# A nanobody against ThiamineS protein

The target was ThiamineS protein from Methanosarcinales.

Target sequence: MDMNRKNDITVDVKIVPDDNSEQSVNIEKGATYEDLLKKLDINEESVIVLNDGNATPIDGVIESGKIQVLKITSGG

Starting nanobody, with both chains numbered sequentially: EVQLVESGGGLVQAGGSLRLFCAASGFTLDGASTAWLRQAPGKRREWVALIGRGGEPRYADSVKDRFTISRDNAKNTVSLQMNSLKPEDTAIYFCARLEYDEKVLWGQGTQVTVSS

This is the structural model for those sequences.
């Protein structure tokens, strides 16, 4: 994992419960889960965010970890 | 083989209570994230409650203060206590394991029917 060389961090993200491929996202240090959702073009009103299996508020600052975005409704 | 099996569904009158159980085999629920979702006829599946890895619960607004999720690590089960049930709570309820490094594991579902 590339450590922050220019105040960026890299996080790994999956969209659940759908079985989608995981992706790595670069985001600036100090960004919130809301900022991450915007970057991924996901409606923040319709999700729960898990960091390493723990639910986080969307206005929380991302430190590190593996992030799952649980959609309120599933299309699949 | 790993498996989740839901139980505890049934027919109940509005205002009543039910308790659902999700039993795991082939793996442990301790340290795993487990969610309850539900699907009403003709509607999309929606999440209801989640218990995180550390045991913290989260709830959809529509069930907050009426439903309680809990995990019993000794019995390897997660349960959903549903109080003050309403006809709109009628659905098939599913439990799911949400682990980052694993494919989502689903149970078969249990029917909850709330009559007016």

All structures and binding changes here were computed, not measured.

## CDR3 and the CDR2 turn

The first design changed CDR3 Glu99 to Arg and Asp101 to Glu, and was predicted to bind worse than its parent, the starting nanobody. Glu99 had only grazed target Gln68, while Asp101 had formed a salt bridge with target Lys66. Although Glu preserved that negative charge, no reliable pose emerged to explain the loss.

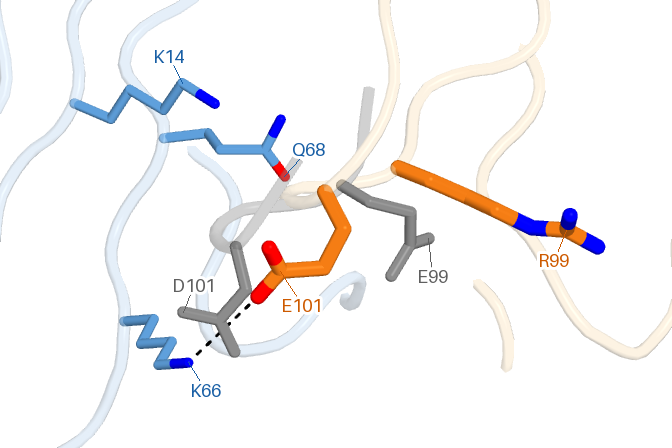
Glu99 to Arg and Asp101 to Glu near target Lys14, Lys66 and Gln68, with old side chains gray, new ones orange and target residues blue. The close-ups each come from a single predicted structure, whose polar contacts are dashed; the description keeps to bonds found in a majority of the models.

Changing Gly54 to Asn in CDR2 and Glu99 to Asp was predicted to be beneficial. Binder Asn54 retained glycine's backbone hydrogen bond to target Asn54 and added packing against it, a plausible contribution. Asp99 remained peripheral, and binder Leu98 gained contact with target Val16. This design became the parent.

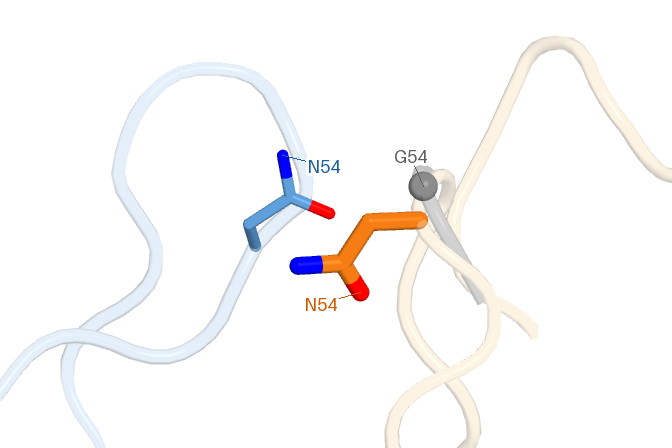
Gly54 to Asn beside target Asn54.

Leu98 to Asn with Tyr100 to Trp, both in CDR3, was strongly disfavored by the calculation. Leucine had packed against target Val16, Leu50 and Leu70; polar asparagine kept only Leu50 and hydrogen-bonded to Gln68. Tryptophan covered tyrosine's broad footprint but lost its side-chain hydrogen bonds to target Glu22 and the Val13 backbone. Either loss could have mattered.

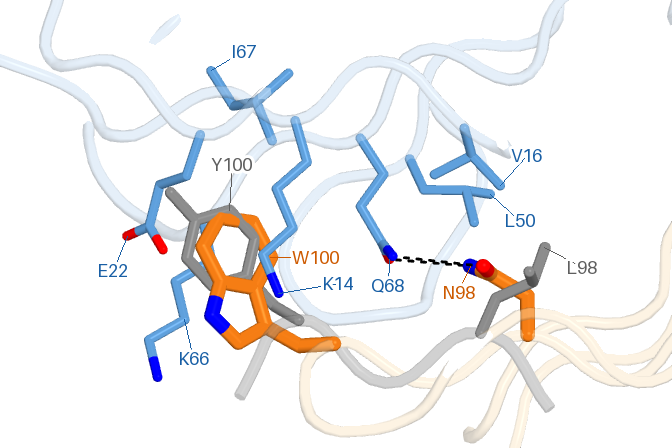
Leu98 to Asn and Tyr100 to Trp among target Val16, Glu22, Leu50 and Gln68.

Gly52 to Leu in CDR2, paired with Asp101 to Gly, was predicted to diminish binding sharply. Gly52 had lain just beside target Gly53 and Asn54, perhaps with little room for a side chain, and the other mutation removed the charge facing target Lys66. The complex could not be modelled with confidence.

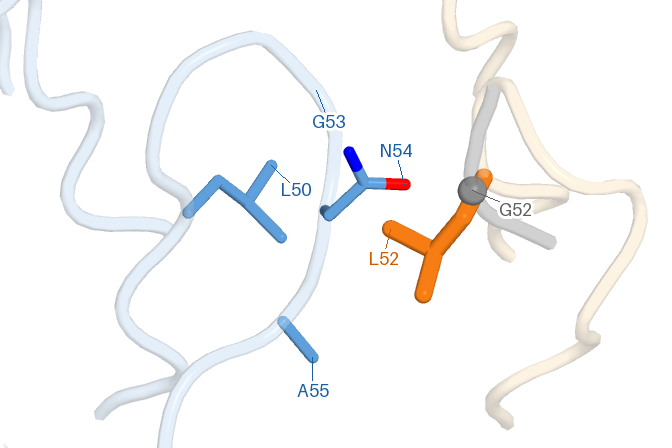
Gly52 to Leu near target Gly53, Asn54 and Ala55.

Arg53 to His in CDR2 and Leu98 to Arg were together computed to be highly unfavorable. The nanobody adopted a different pose. Position 53 exchanged its hydrogen bonds along target residues 52–54 for contact with Gly75, while Arg98 left the hydrophobic patch for target Ser46, Ile72 and Ser74. A charged side chain probably suited that patch poorly.

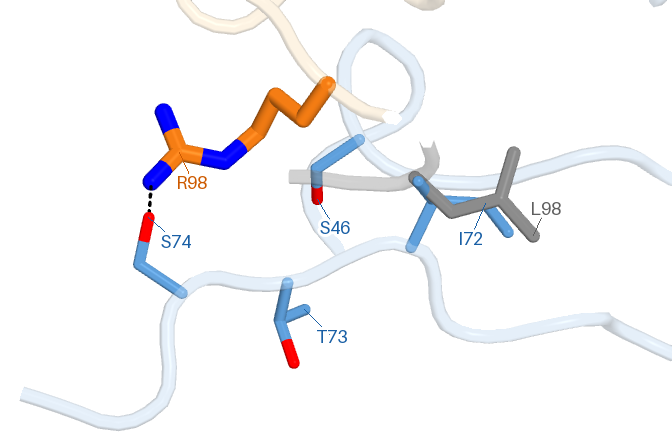
Leu98 to Arg near target Ser46, Ile72 and Ser74, with the old binder laid onto the new pose.

## The CDR3 tip

A design carrying Tyr100 to Arg and Lys103 to Glu was predicted to bind far worse. Tyrosine had spanned target strand residues 12–14, 22 and 66–68, whereas Lys103 had merely brushed target Asn20. That made the missing ring the likelier cause, though no dependable pose was available to check.

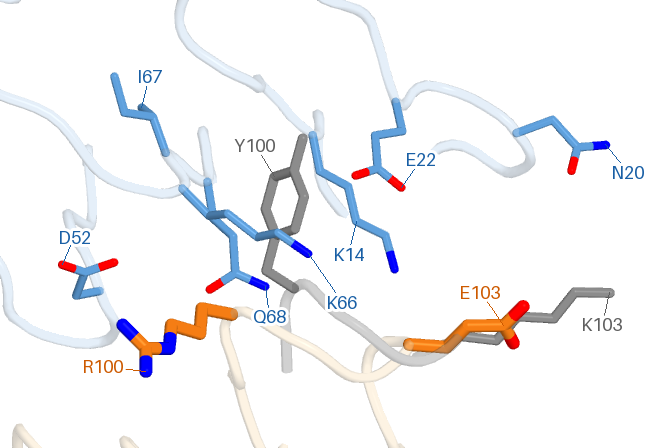
Tyr100 to Arg and Lys103 to Glu near target Lys14, Asn20, Glu22 and Lys66.

Tyr100 to Ser with Asp101 to Thr was predicted to be severely deleterious. These small, neutral side chains offered hydroxyl groups, but neither the ring's packing surface nor a charge to pair with target Lys66. Their placement remained uncertain.

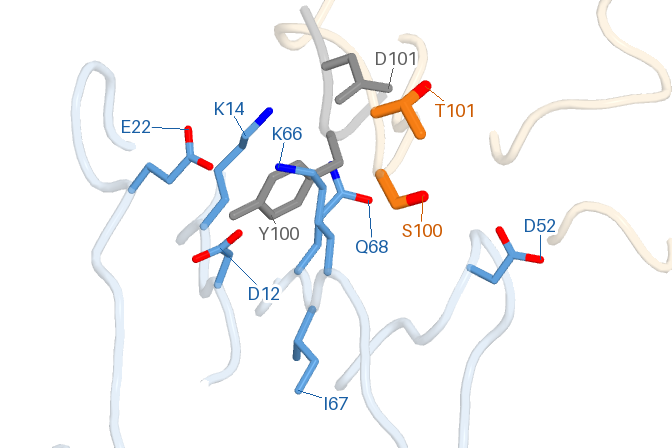
Tyr100 to Ser and Asp101 to Thr near target Asp12, Lys14, Glu22 and Lys66.

## The margins of the site

The calculation favored Arg58 to Gln in CDR2 combined with Glu102 to Ser in CDR3. Gln58 rested on target Ala55 as arginine had, and position 102 still only skimmed target Lys14 and Asn20, so local contacts did not explain the gain. Elsewhere, framework Arg45 acquired a salt bridge with target Asp18. Both mutations were carried into the new parent.

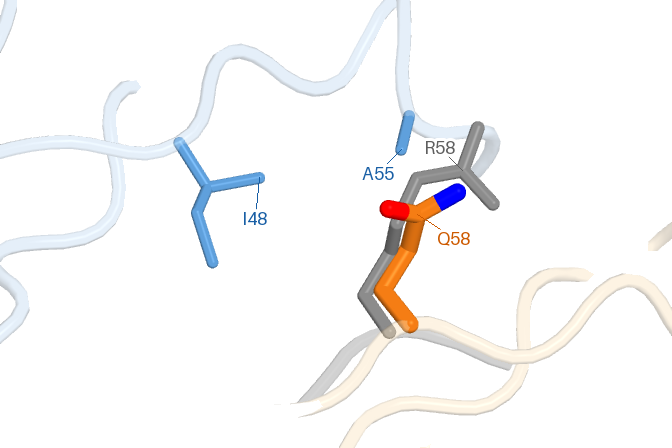
Arg58 to Gln beside target Ile48 and Ala55.

## CDR3 against the target's strands

Tyr100 to His plus Ser102 to Arg was predicted to bind much worse. The smaller ring still packed on target residues 66–68, but no longer on 12–14 or Glu22. Binder Arg45 also lost its salt bridge. New hydrogen bonds, including one from the Arg102 backbone to target Lys14, apparently did not compensate.

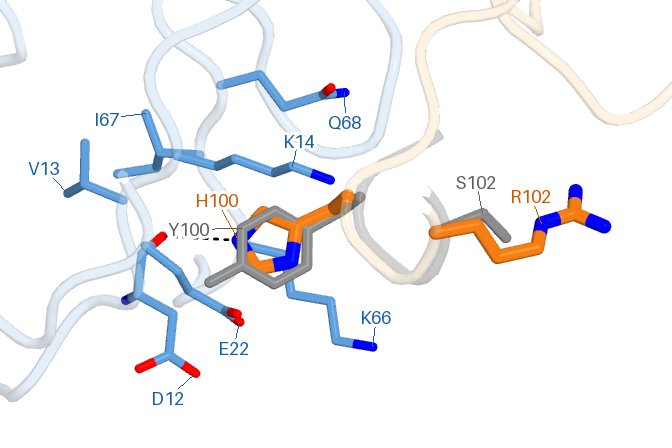
Tyr100 to His and Ser102 to Arg near target Asp12, Lys14, Glu22 and Lys66.

Replacing Leu98 with Met and Tyr100 with Leu was computed to be very unfavorable. Methionine traded target Leu50 for Val16 while keeping Leu70. Leu100 touched only target Asp52, Lys66 and Gln68 and made none of tyrosine's hydrogen bonds, suggesting that hydrophobicity alone was insufficient on this largely polar surface.

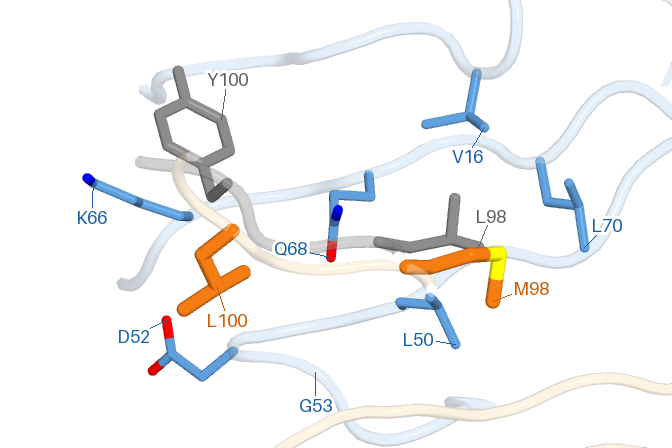
Leu98 to Met and Tyr100 to Leu among target Val16, Leu50, Lys66 and Leu70.

Leu98 to Trp alongside Tyr100 to Arg was heavily disfavored by the calculation. Tryptophan might have crowded the site leucine occupied against target Leu50 and Leu70, while arginine replaced a ring with a positive charge near target Lys14 and Lys66. Without a trustworthy pose, both explanations stayed tentative.

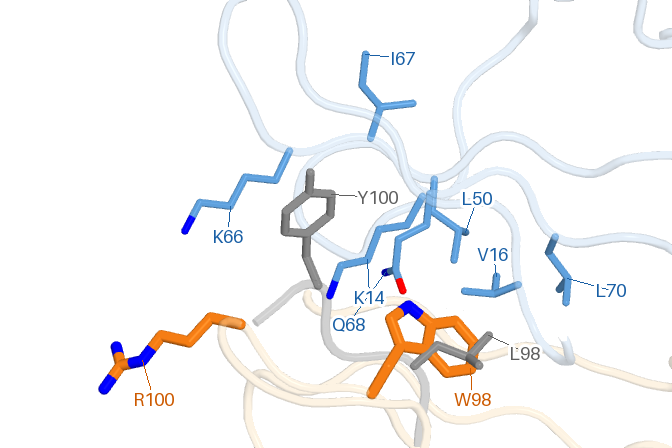
Leu98 to Trp and Tyr100 to Arg near target Lys14, Leu50, Lys66 and Leu70, with the variant laid onto the parent's pose.

## CDR2 and the flanks of CDR3

Gly52 to Gln with CDR3 Val104 to Asn was predicted to diminish binding greatly. Glutamine made new contacts with target Asn54 and Ala55, but binder Leu50 and Gln58 lost their packing, perhaps displaced by the added bulk. Polar Asn104 gave up valine's hydrophobic packing on target Val16 and Pro17.

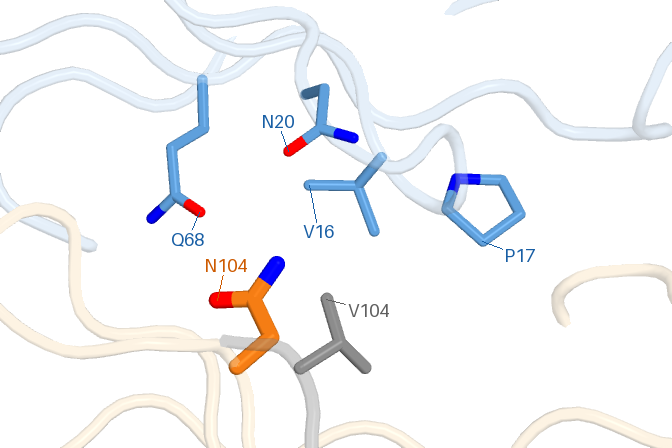
Val104 to Asn near target Val16, Pro17, Asn20 and Gln68.

Tyr100 to Leu and Asp101 to Ser were jointly predicted to be strongly deleterious. The design lacked both the ring that had spanned the target's strands and the charge that had paired with target Lys66, and it yielded no convincing pose.

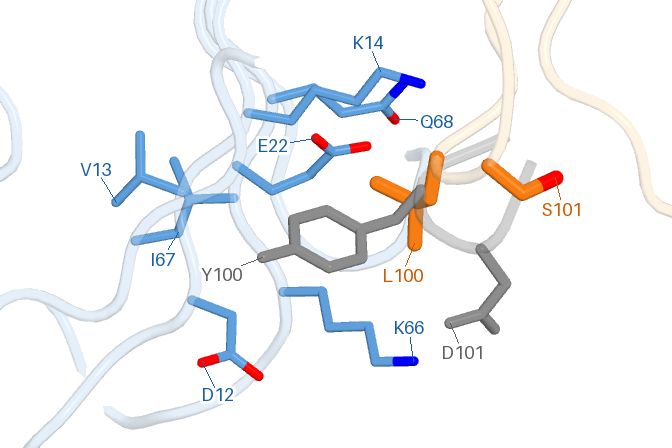
Tyr100 to Leu and Asp101 to Ser near target Lys14, Glu22, Lys66 and Gln68.

Changing Arg53 to Ser and Asn54 to Leu was predicted to make binding far worse. Serine still hydrogen-bonded to target Asp52, Gly53 and Asn54, though it lost arginine's packing on Gly53. Leucine kept asparagine's contacts with target Asn54. Such modest differences did not account for so large a drop.

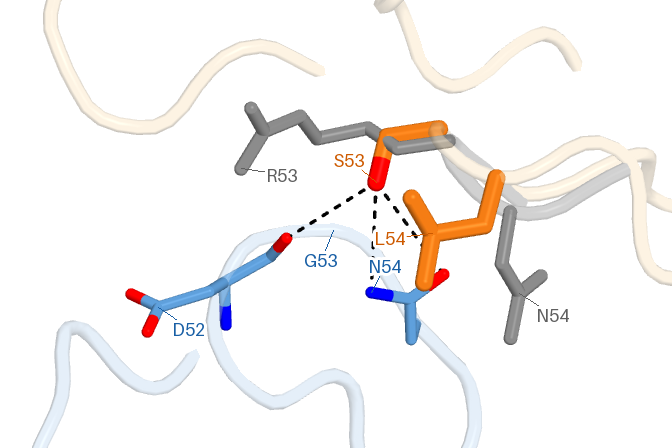
Arg53 to Ser and Asn54 to Leu beside target Asp52, Gly53 and Asn54.

Ser33 to Ala in CDR1 with Arg53 to Thr was predicted to boost binding. Alanine packed on target Gly53 as serine had. Threonine gave up arginine's Asp52 hydrogen bond and Gly53 packing but kept the backbone bonds, and both it and binder Asn54 gained side-chain hydrogen bonds to target Asn54. This network may have helped, although Ser53 had made a similar bond in a disfavored design. This design became the parent.

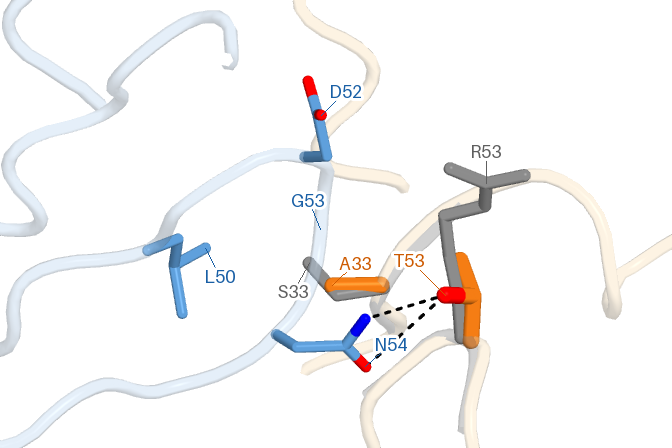
Ser33 to Ala and Arg53 to Thr near target Leu50, Asp52, Gly53 and Asn54.

Leu98 to Asn with Val104 to Ile was predicted to bind far worse. Isoleucine preserved valine's packing on target Val16 and Pro17, though not its backbone hydrogen bond to Asn20. Asn98 hydrogen-bonded to target Gln68 but lost all packing on Val16, Leu50 and Leu70, probably the greater cost. Binder Trp47 also lost contact with target Leu70.

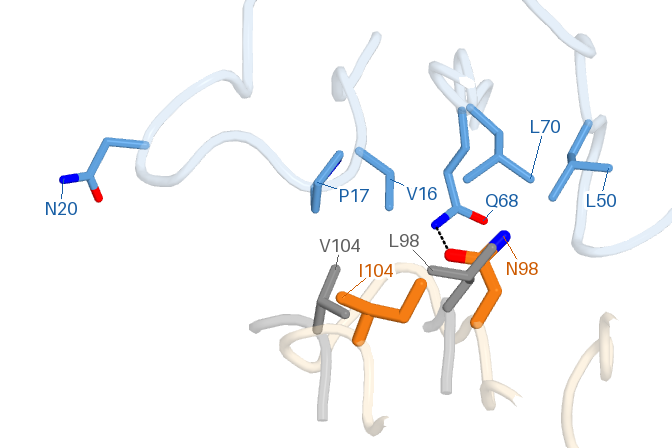
Leu98 to Asn and Val104 to Ile among target Val16, Pro17, Leu50 and Leu70.

## The whole interface

The best design carried Ser33 to Ala, Arg53 to Thr, Gly54 to Asn, Arg58 to Gln, Glu99 to Asp and Glu102 to Ser. It was predicted to bind far better than the starting nanobody, with a confidently modelled interface.

Final sequence: EVQLVESGGGLVQAGGSLRLFCAASGFTLDGAATAWLRQAPGKRREWVALIGTNGEPQYADSVKDRFTISRDNAKNTVSLQMNSLKPEDTAIYFCARLDYDSKVLWGQGTQVTVSS

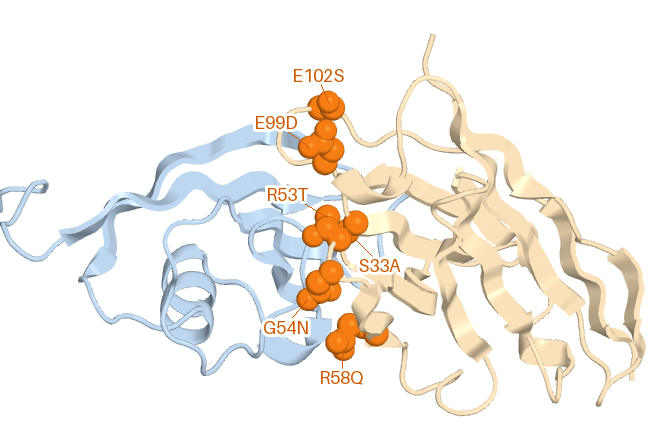
The final complex, with the target pale blue, the binder pale orange and the mutated side chains as orange spheres.

Because mutations came in pairs, individual preferences remained inferences. The predictions favored keeping binder Tyr100 across the target's strands and Asp101 opposite target Lys66. They also favored hydrophobic side chains at binder Trp47, Leu50, Leu98, Val104 and Trp106, covering target Val16, Pro17, Ile48, Leu50, Leu70 and Ile72. In CDR2, the preferred combination was glycine at 52 with polar Thr53 and Asn54 hydrogen-bonding to the target's Gly53–Asn54 loop.

The calculation disfavored every design that replaced Leu98, Tyr100 or Asp101, even conservatively, as well as those adding bulk at 52 or polarity at 104. The predicted gains came from changes around those anchors that left them intact.